# Designing a nanobody against a Nonomuraea SH3 domain-containing protein

Target, an SH3 domain-containing protein from Nonomuraea: MKTFQTLAAAAVITAAAFAGAPAANAATTSELGCPRPRVANVDTGYVTMVGSFNLKAGPYAGGRCAVITRLAKGTVLYVHCWVLNSYRTPWAYARVKGTGTHGWMSVDNVRYGKNLNFLKCPGSEL

Starting nanobody, numbered sequentially along the chain: QVQLVESGGGLVQAGDSLRLSCAASGLTGSPPYMGWFRQAPGREREFVASIYRDGGITYGTDSVKGRFAISRDNAKNTMYLQMNSLKPEDTAVYYCAALGILSDGRSSMYWGQGTQVTVSS

This is the structural model for those sequences.
């Protein structure tokens, strides 16, 4: 019997496996495509958002790094450390005031407040 | 108006030394970061050395680390690059860069116009 009847039924099961896998793969691919320097909470200062911008999973603009959340103008961030990225642009790793949410923000998008010593992240290469 | 002004470049022989200076003006306080980058014709701008306000120093390659020494004078907002044992491969335009903070709290990376260093064999 050359019908491969056993066949098509098994292939249908494969399709169900794909339905479960895509979400996991998408999340994994997103994290792997975004360089993430090693960070530490070594600074004591804060910054304030000058407009509405995305908090990023890594120190790069655009689709290279996933958006964690959008921050409104006036949001306060407690800065942990900063880096220059490979495009020579400065980014801060920070925690959103009143939350446990951490992420990267371009320093172009913030106004510096008090007690910020501008200490580099341990993973900074420049 | 923020300005970074490089000086000390010139034409020298292989094995000679040069000292580059970068004076920063128009900033609030000492820059948290100052660095030297260089660009040879037809090549990408490459990192040479950096110095942080807290004294942290990074060099771009082992060859530079053994021959070049970066320093800064925070009172004058001036950075220096002592370049010893110069090689023809060191020929480039050398650029000063700084993370500058303005009195209103805004910040950016600022760049100088560059100074030419030419090392003849």
């Amino acid at each position: 019997m050359k019908t491969f009847q056993t066949l098509a039924a098994a292939a249908v099961i494969t399709a169900a496996a794909f339905a479960g896998a895509p979400a996991a793969n998408a999340a994994t691919t997103s994290e792997l495509g975004c360089p993430r320097p090693r960070v530490a909470n070594v600074d004591t200062g804060y910054v304030t958002m000058v407009g509405s911008f995305n908090l990023k999973a890594g120190p790069y603009a655009g689709g290279r790094c996933a958006v964690i959340t959008r921050l409104a103008k006036g949001t306060v961030l407690y800065v942990h450390c900063w880096v220059l990225n490979s495009y020579r642009t400065p980014w801060a790793y920070a925690r959103v005031k009143g939350t446990g949410t951490h992420g990267w923000m371009s320093v172009d998008n913030v106004r510096y407040g008090k007690n910020l010593n501008f200490l580099k992240c341990p993973g900074s290469e420049l | 108006q923020v300005q970074l002004v490089e000086s000390g470049g010139g034409l020298v022989q292989a094995g000679d030394s040069l000292r580059l200076s970068c004076a920063a003006s128009g900033l609030t306080g000492s820059p948290p970061y100052m660095g030297w980058f260089r660009q040879a014709p037809g090549r990408e701008r490459e990192f040479v050395a950096s110095i942080y306000r807290d004294g942290g120093i990074t060099y771009g390659t082992d060859s530079v680390k053994g021959r070049f020494a970066i320093s800064r004078d925070n009172a004058k907002n001036t950075m220096y690059l002592q370049m010893n044992s110069l090689k023809p491969e060191d020929t480039a335009v050398y650029y000063c860069a700084a993370l500058g903070i303005l009195s209103d709290g805004r910040s950016s990376m600022y760049w100088g116009q560059g100074t030419q260093v030419t090392v003849s064999s």

All structures and binding outcomes here are computed, not measured.

## Around the target's Trp82

Q: Is mutating the binder's leucine 99 to glutamine predicted to give a better binder?

A: No, a far worse one is predicted. Leu99, in CDR3, rests against the target's Trp82, and with glutamine the binder has no reliable modelled placement. A polar amide is probably a poor substitute for a hydrocarbon against this ring.

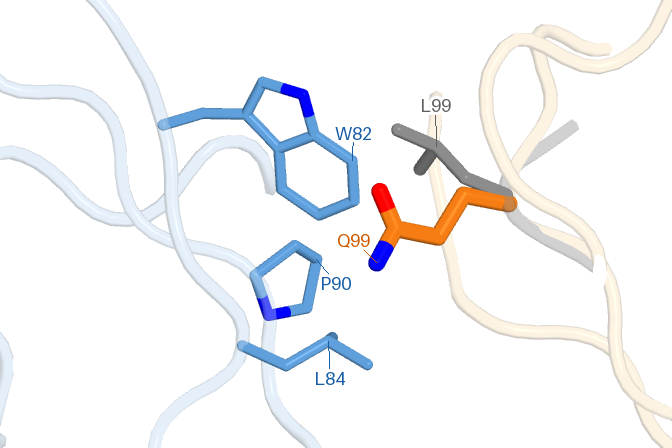
Leucine 99 to glutamine, overlaid on the earlier pose near target Trp82, Leu84 and Pro90, with the old side chain gray, the new one orange and target residues blue. Throughout, dashed lines are the polar contacts of just the one model drawn; the description keeps to bonds found in a majority of the models.

Q: What verdict does the binder mutation tyrosine 33 to tryptophan receive?

A: Neutral; predicted binding is flat. Tyr33, in CDR1, touches the target's Trp82, Leu84 and Leu126, and tryptophan keeps the first two contacts. Another aromatic ring seems to serve about equally well, and Tyr33 stays.

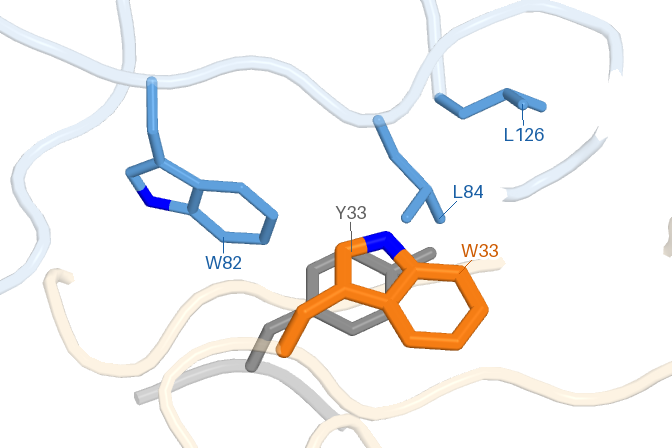
Tyrosine 33 to tryptophan, with target Trp82, Leu84 and Leu126.

Q: Does changing the binder's leucine 99 to tyrosine make a stronger or a weaker candidate?

A: Much weaker, by prediction. Where leucine lies against the target's Trp82, tyrosine leaves the arrangement of the complex uncertain. Together with glutamine, this suggests that the site prefers a nonpolar side chain of moderate size.

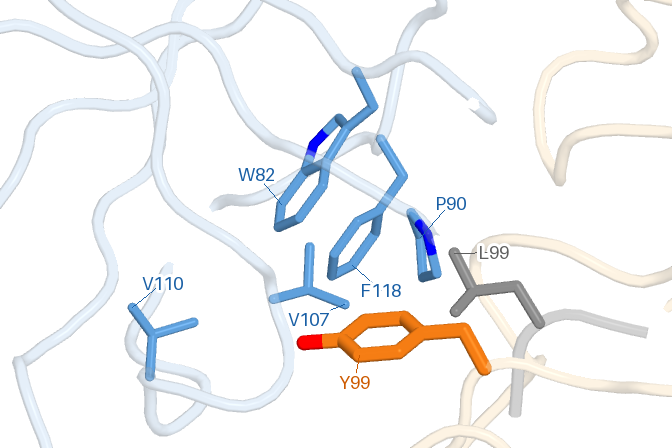
Leucine 99 to tyrosine, with target Trp82, Pro90, Val107, Val110 and Phe118.

## CDR3 and the target's stretch from Val107 to Tyr112

Q: Will mutating its isoleucine 101 to arginine let the binder engage the target more strongly?

A: No, it is expected to engage far less strongly. Ile101 nestles against the target's Tyr112 and Phe118, while the arginine candidate cannot be placed with confidence. A long, charged side chain probably disrupts this hydrophobic contact.

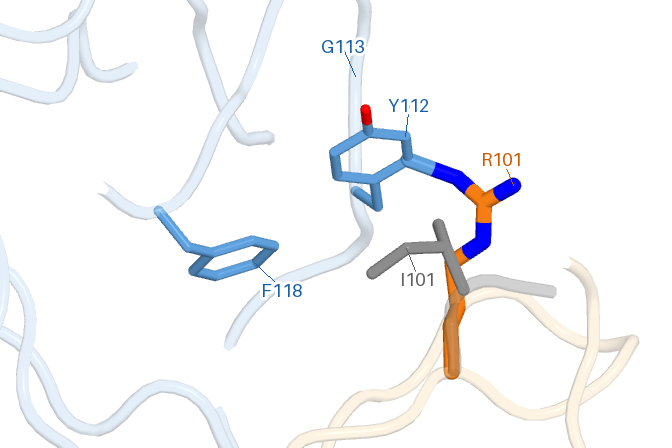
Isoleucine 101 to arginine, with target Tyr112, Gly113 and Phe118.

Q: True or false: the candidate changing binder aspartate 104 to leucine outperforms the running best.

A: False, it is predicted to underperform badly. Asp104 makes a salt bridge and a backbone hydrogen bond with the target's Arg111, and no dependable complex emerges with leucine. Losing the charge pair is a plausible cause, and the starting design remains the running best.

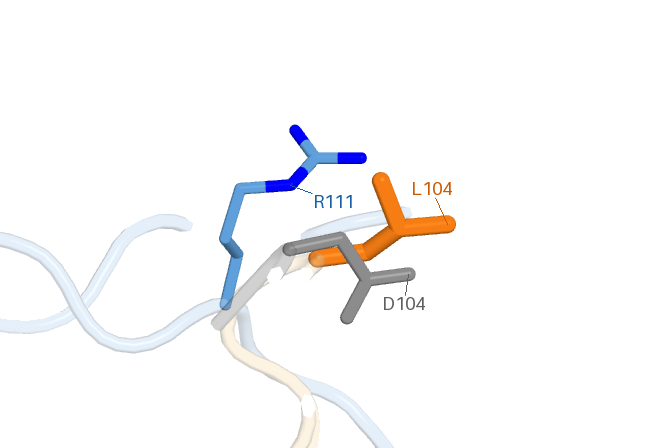
Aspartate 104 to leucine, with target Arg111.

Q: Is the candidate changing binder serine 108 to histidine better than, worse than or the same as the running best?

A: Better, in predicted binding. Ser108 only grazes the target's Asp108, whereas histidine forms a hydrogen bond with it. The longer side chain apparently brings a donor within reach of this acidic loop residue. His108 is carried forward.

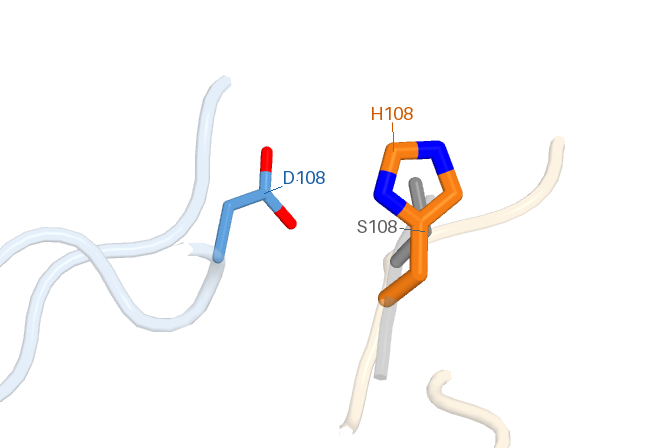
Serine 108 to histidine, with target Asp108.

Q: Would mutating the binder's glycine 105 to leucine improve on the running best?

A: No, a worse binder is predicted. Both residues form a backbone-to-backbone hydrogen bond with the target's Tyr112, and leucine also leans on its Arg111. Binder Thr58 and Arg106 gain hydrogen bonds to the target's backbone, but binder Ile101 loses contact with target Phe118. The branched bulk may shift the loop at a cost that outweighs the gains.

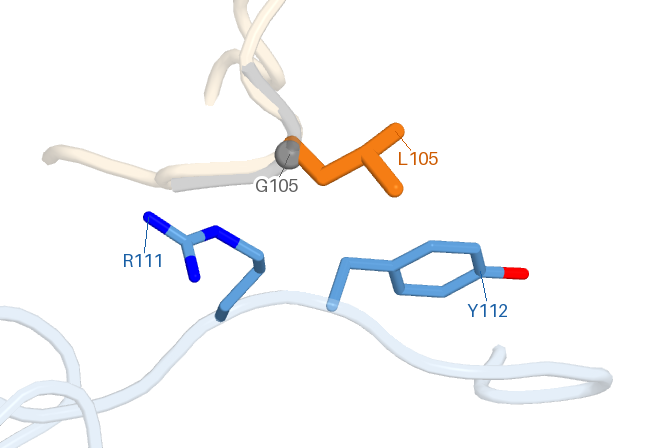
Glycine 105 to leucine, with target Arg111 and Tyr112.

Q: What is the verdict on the binder mutation serine 107 to valine?

A: Favourable; computed binding goes up. Serine scarcely reaches the target's Val107, Asp108 and Phe118, while valine settles against the target's Val107, Tyr112 and Phe118, probably filling a small hydrophobic gap. Binder Arg45 also comes to lie against target Arg88, despite their like charges. The valine joins the running best.

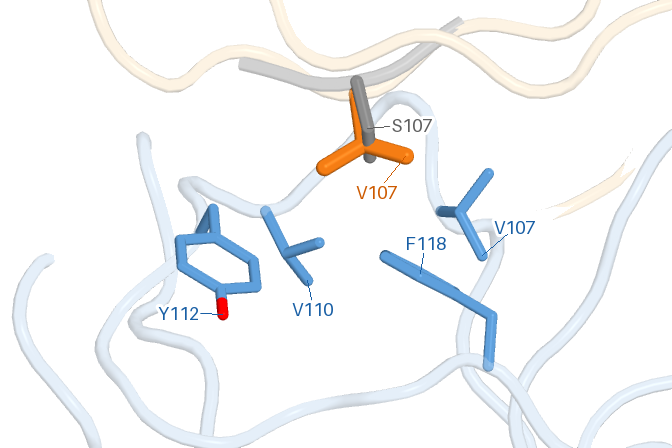
Binder serine 107 to valine, with target Val107, Val110, Tyr112 and Phe118.

## The target's Phe118 loop and neighbouring strands

Q: Does changing the binder's tyrosine 52 to glutamate make a stronger or a weaker candidate?

A: Stronger, the prediction suggests. In the running best, Tyr52 of CDR2 hydrogen bonds to target Trp82 and the backbone of target Phe118 and Lys120, and lies against Phe118 and Leu119. Glutamate concentrates on target Lys120, keeping that backbone bond and resting against the residue.

Meanwhile, binder Tyr33 gains contact with target Leu84 and Lys120, and binder Arg53 bonds to the backbone of target Asn117. Binder Phe37 leaves target Leu84, and binder Arg45 no longer crowds the positive Arg88 of the target. The benefit may therefore come from a wider resettling of the interface. Glu52 is carried forward.

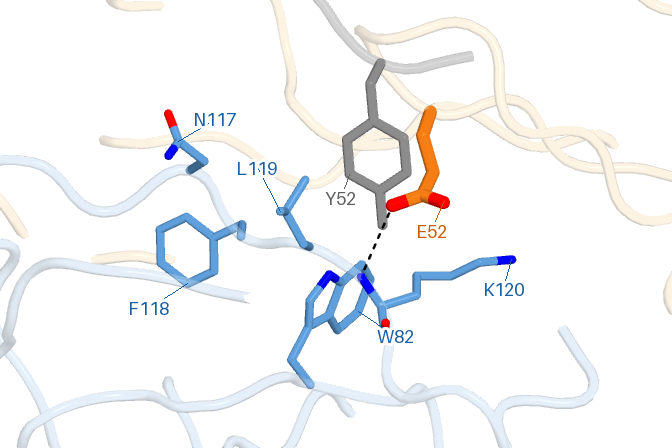
Tyrosine 52 to glutamate, with target Trp82, Asn117, Phe118, Leu119 and Lys120.

Q: Will mutating its glycine 105 to alanine let the binder engage more strongly?

A: No, about as strongly in the prediction. Alanine preserves the backbone hydrogen bond with target Tyr112 and adds contact with target Arg111 and Tyr112. A methyl group seems to fit without contributing much, so Gly105 stays.

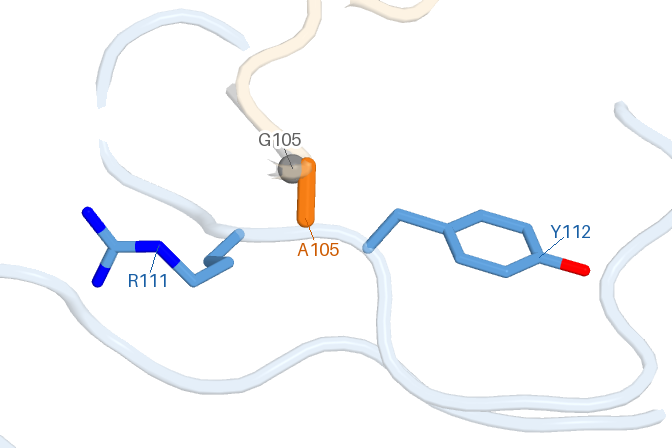
Glycine 105 to alanine, with target Arg111 and Tyr112.

Q: True or false: the candidate changing binder proline 32 to serine outperforms the running best.

A: False, its predicted binding falls far short. Pro32, in CDR1, sits against the target's Phe118, whereas serine merely brushes that residue and Asn117. Binder Thr58 also loses its hydrogen bond to target Lys120, although binder Phe37 regains target Leu84. Proline likely supplies both a nonpolar surface and a restraint on the loop's shape.

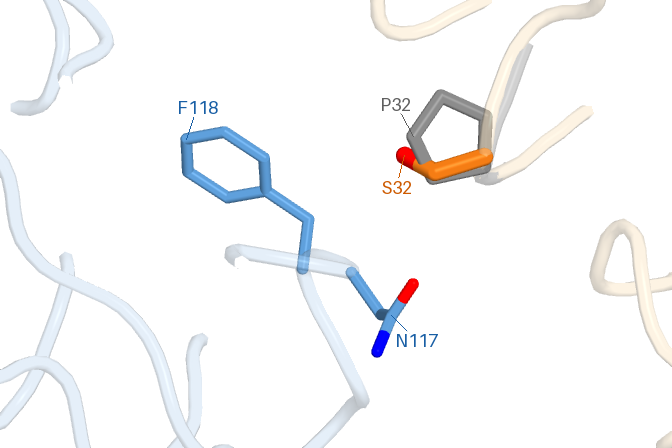
Proline 32 to serine, with target Asn117 and Phe118.

Q: Is the candidate changing binder tyrosine 33 to asparagine better, worse or the same?

A: Far worse, as computed. Tyr33 now spans the target's Trp82, Leu84, Lys120 and Leu126, but asparagine reaches only Trp82 and Leu126. Binder Phe47 also loses target Leu126, and binder Arg53 its bond to target Asn117. Since tryptophan is tolerated here, a broad aromatic surface appears to be what matters.

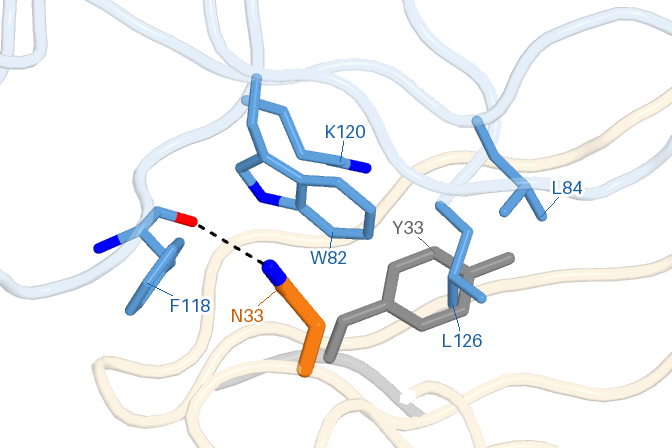
Tyrosine 33 to asparagine, with target Trp82, Leu84, Phe118, Lys120 and Leu126.

## CDR3 beside the target's Asp108 and Arg111

Q: Would reverting the binder's histidine 108 to serine give a better binder?

A: No, a worse one is expected. The hydrogen bond to target Asp108 gives way to a glancing contact. Binder Tyr33 and Phe47 both lose target Leu126, and binder Arg53 loses target Asn117, while binder Phe37 picks up target Leu84. Histidine thus seems to remain useful alongside the later mutations, and it stays.

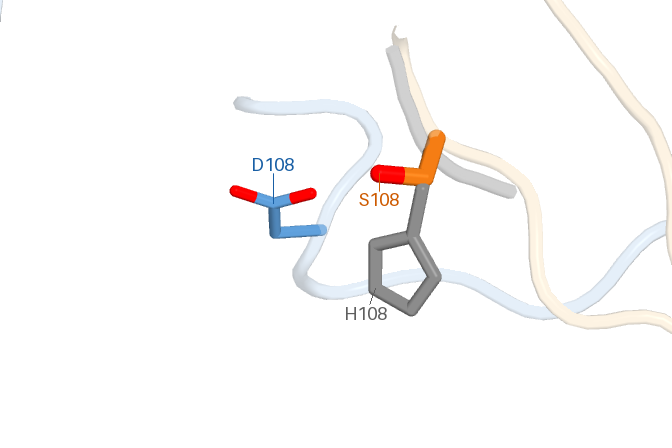
Histidine 108 to serine, with target Asp108.

Q: What verdict does the binder mutation glycine 105 to proline earn?

A: Unfavourable; modelled binding goes down. The backbone bond with target Tyr112 persists, proline touches target Arg111 and Tyr112, and binder Val107 gains contact with that tyrosine too. These contacts do not explain the decline, though proline's restricted backbone may strain the loop.

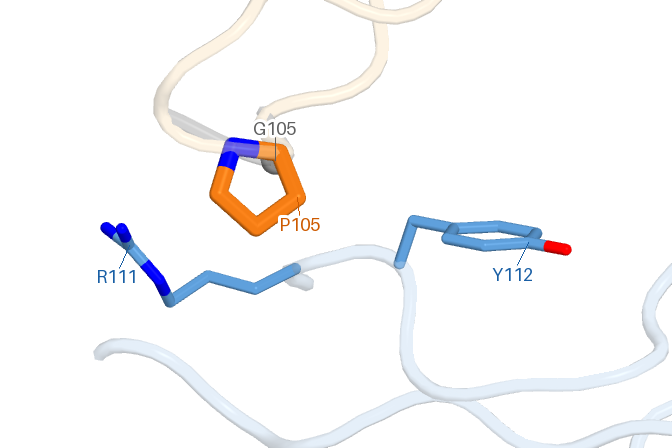
Glycine 105 to proline, with target Arg111 and Tyr112.

Q: Does changing the binder's valine 107 to leucine make a stronger or a weaker candidate?

A: Weaker, according to the prediction. Both side chains meet the target's Val107 and Phe118, so the contacts alone give no reason. With serine also behind valine, the site may prefer a compact hydrophobic group that branches close to the backbone.

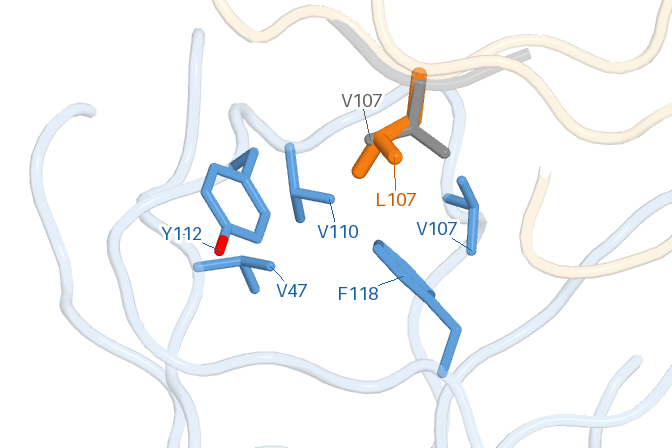
Binder valine 107 to leucine, with target Val47, Val107, Val110, Tyr112 and Phe118.

Q: Will mutating its glycine 105 to glutamate let the binder hold the target more strongly?

A: No, predicted strength is about the same. Glutamate keeps the backbone bond with target Tyr112 and lies against it and Arg111, while binder Arg106 gains a hydrogen bond to the backbone of target Val110. No salt bridge to Arg111 appears, so a nearby opposite charge need not bring a benefit. Gly105 stays.

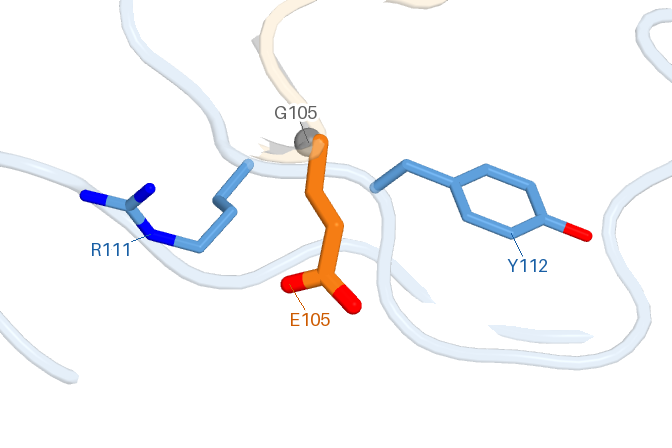
Glycine 105 to glutamate, with target Arg111 and Tyr112.

## CDR2 and the target's Lys120

Q: True or false: the candidate changing binder serine 50 to isoleucine outperforms the running best.

A: False, it is predicted to underperform by a wide margin. Ser50 hydrogen bonds to target Lys120, whereas isoleucine rests on target Leu126, as binder Thr58 now does too. Binder Glu52 trades its packing and backbone bond with Lys120 for a salt bridge, and binder Arg53 loses its bond to target Asn117. The new contacts apparently cannot replace the polar network around the lysine.

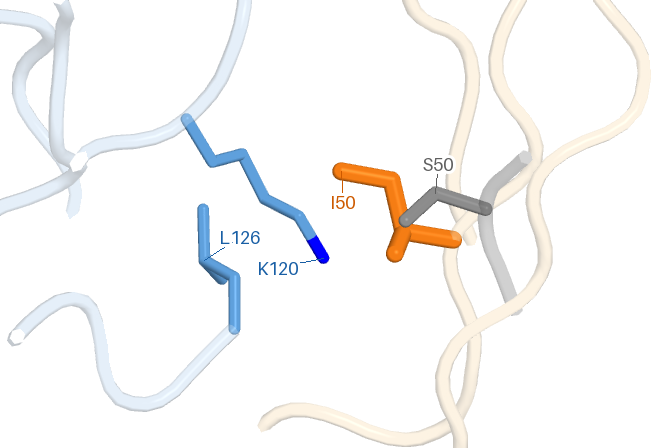
Serine 50 to isoleucine, with target Lys120 and Leu126.

## The whole interface

The overall best design carries tyrosine 52 to glutamate, serine 107 to valine and serine 108 to histidine. It is predicted to bind far better than the starting nanobody, with a confidently modelled interface.

Its sequence: QVQLVESGGGLVQAGDSLRLSCAASGLTGSPPYMGWFRQAPGREREFVASIERDGGITYGTDSVKGRFAISRDNAKNTMYLQMNSLKPEDTAVYYCAALGILSDGRVHMYWGQGTQVTVSS

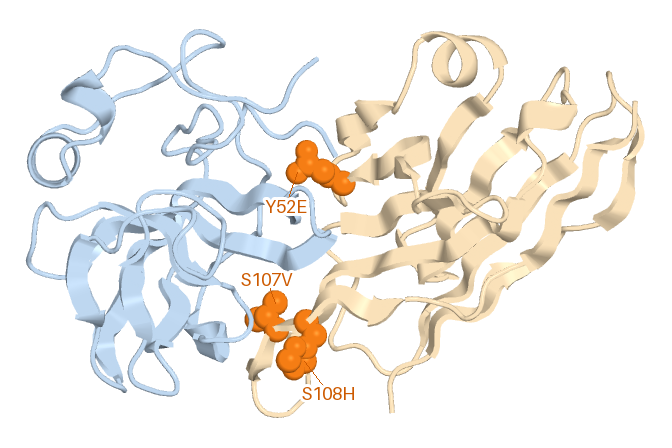
The final complex, with the target pale blue, the binder pale orange and side chains that differ from the start as orange spheres.

The predictions favour a binder that covers the target's Trp82, Leu84, Pro90, Tyr112 and Phe118 with well-fitted, largely nonpolar side chains. On the binder, that means proline at 32, an aromatic ring at 33, leucine at 99, isoleucine at 101 and a compact valine at 107, with the untested Met109 alongside.

Around this patch they favour hydrogen bonds: binder His108 to target Asp108, and binder Ser50, Glu52 and Thr58 to target Lys120. Binder Asp104 is worth keeping, although its initial salt bridge to target Arg111 is absent from the final model. Binder position 105 pairs with the backbone of target Tyr112 and accepts glycine, alanine or glutamate.

They disfavour small polar residues at binder positions 32 and 33, polar or oversized ones at 99 and 101, isoleucine at 50, leucine at 104, 105 or 107, and proline at 105. Added contacts alone do not ensure better predicted binding, so each mutation needs weighing against what it disturbs elsewhere.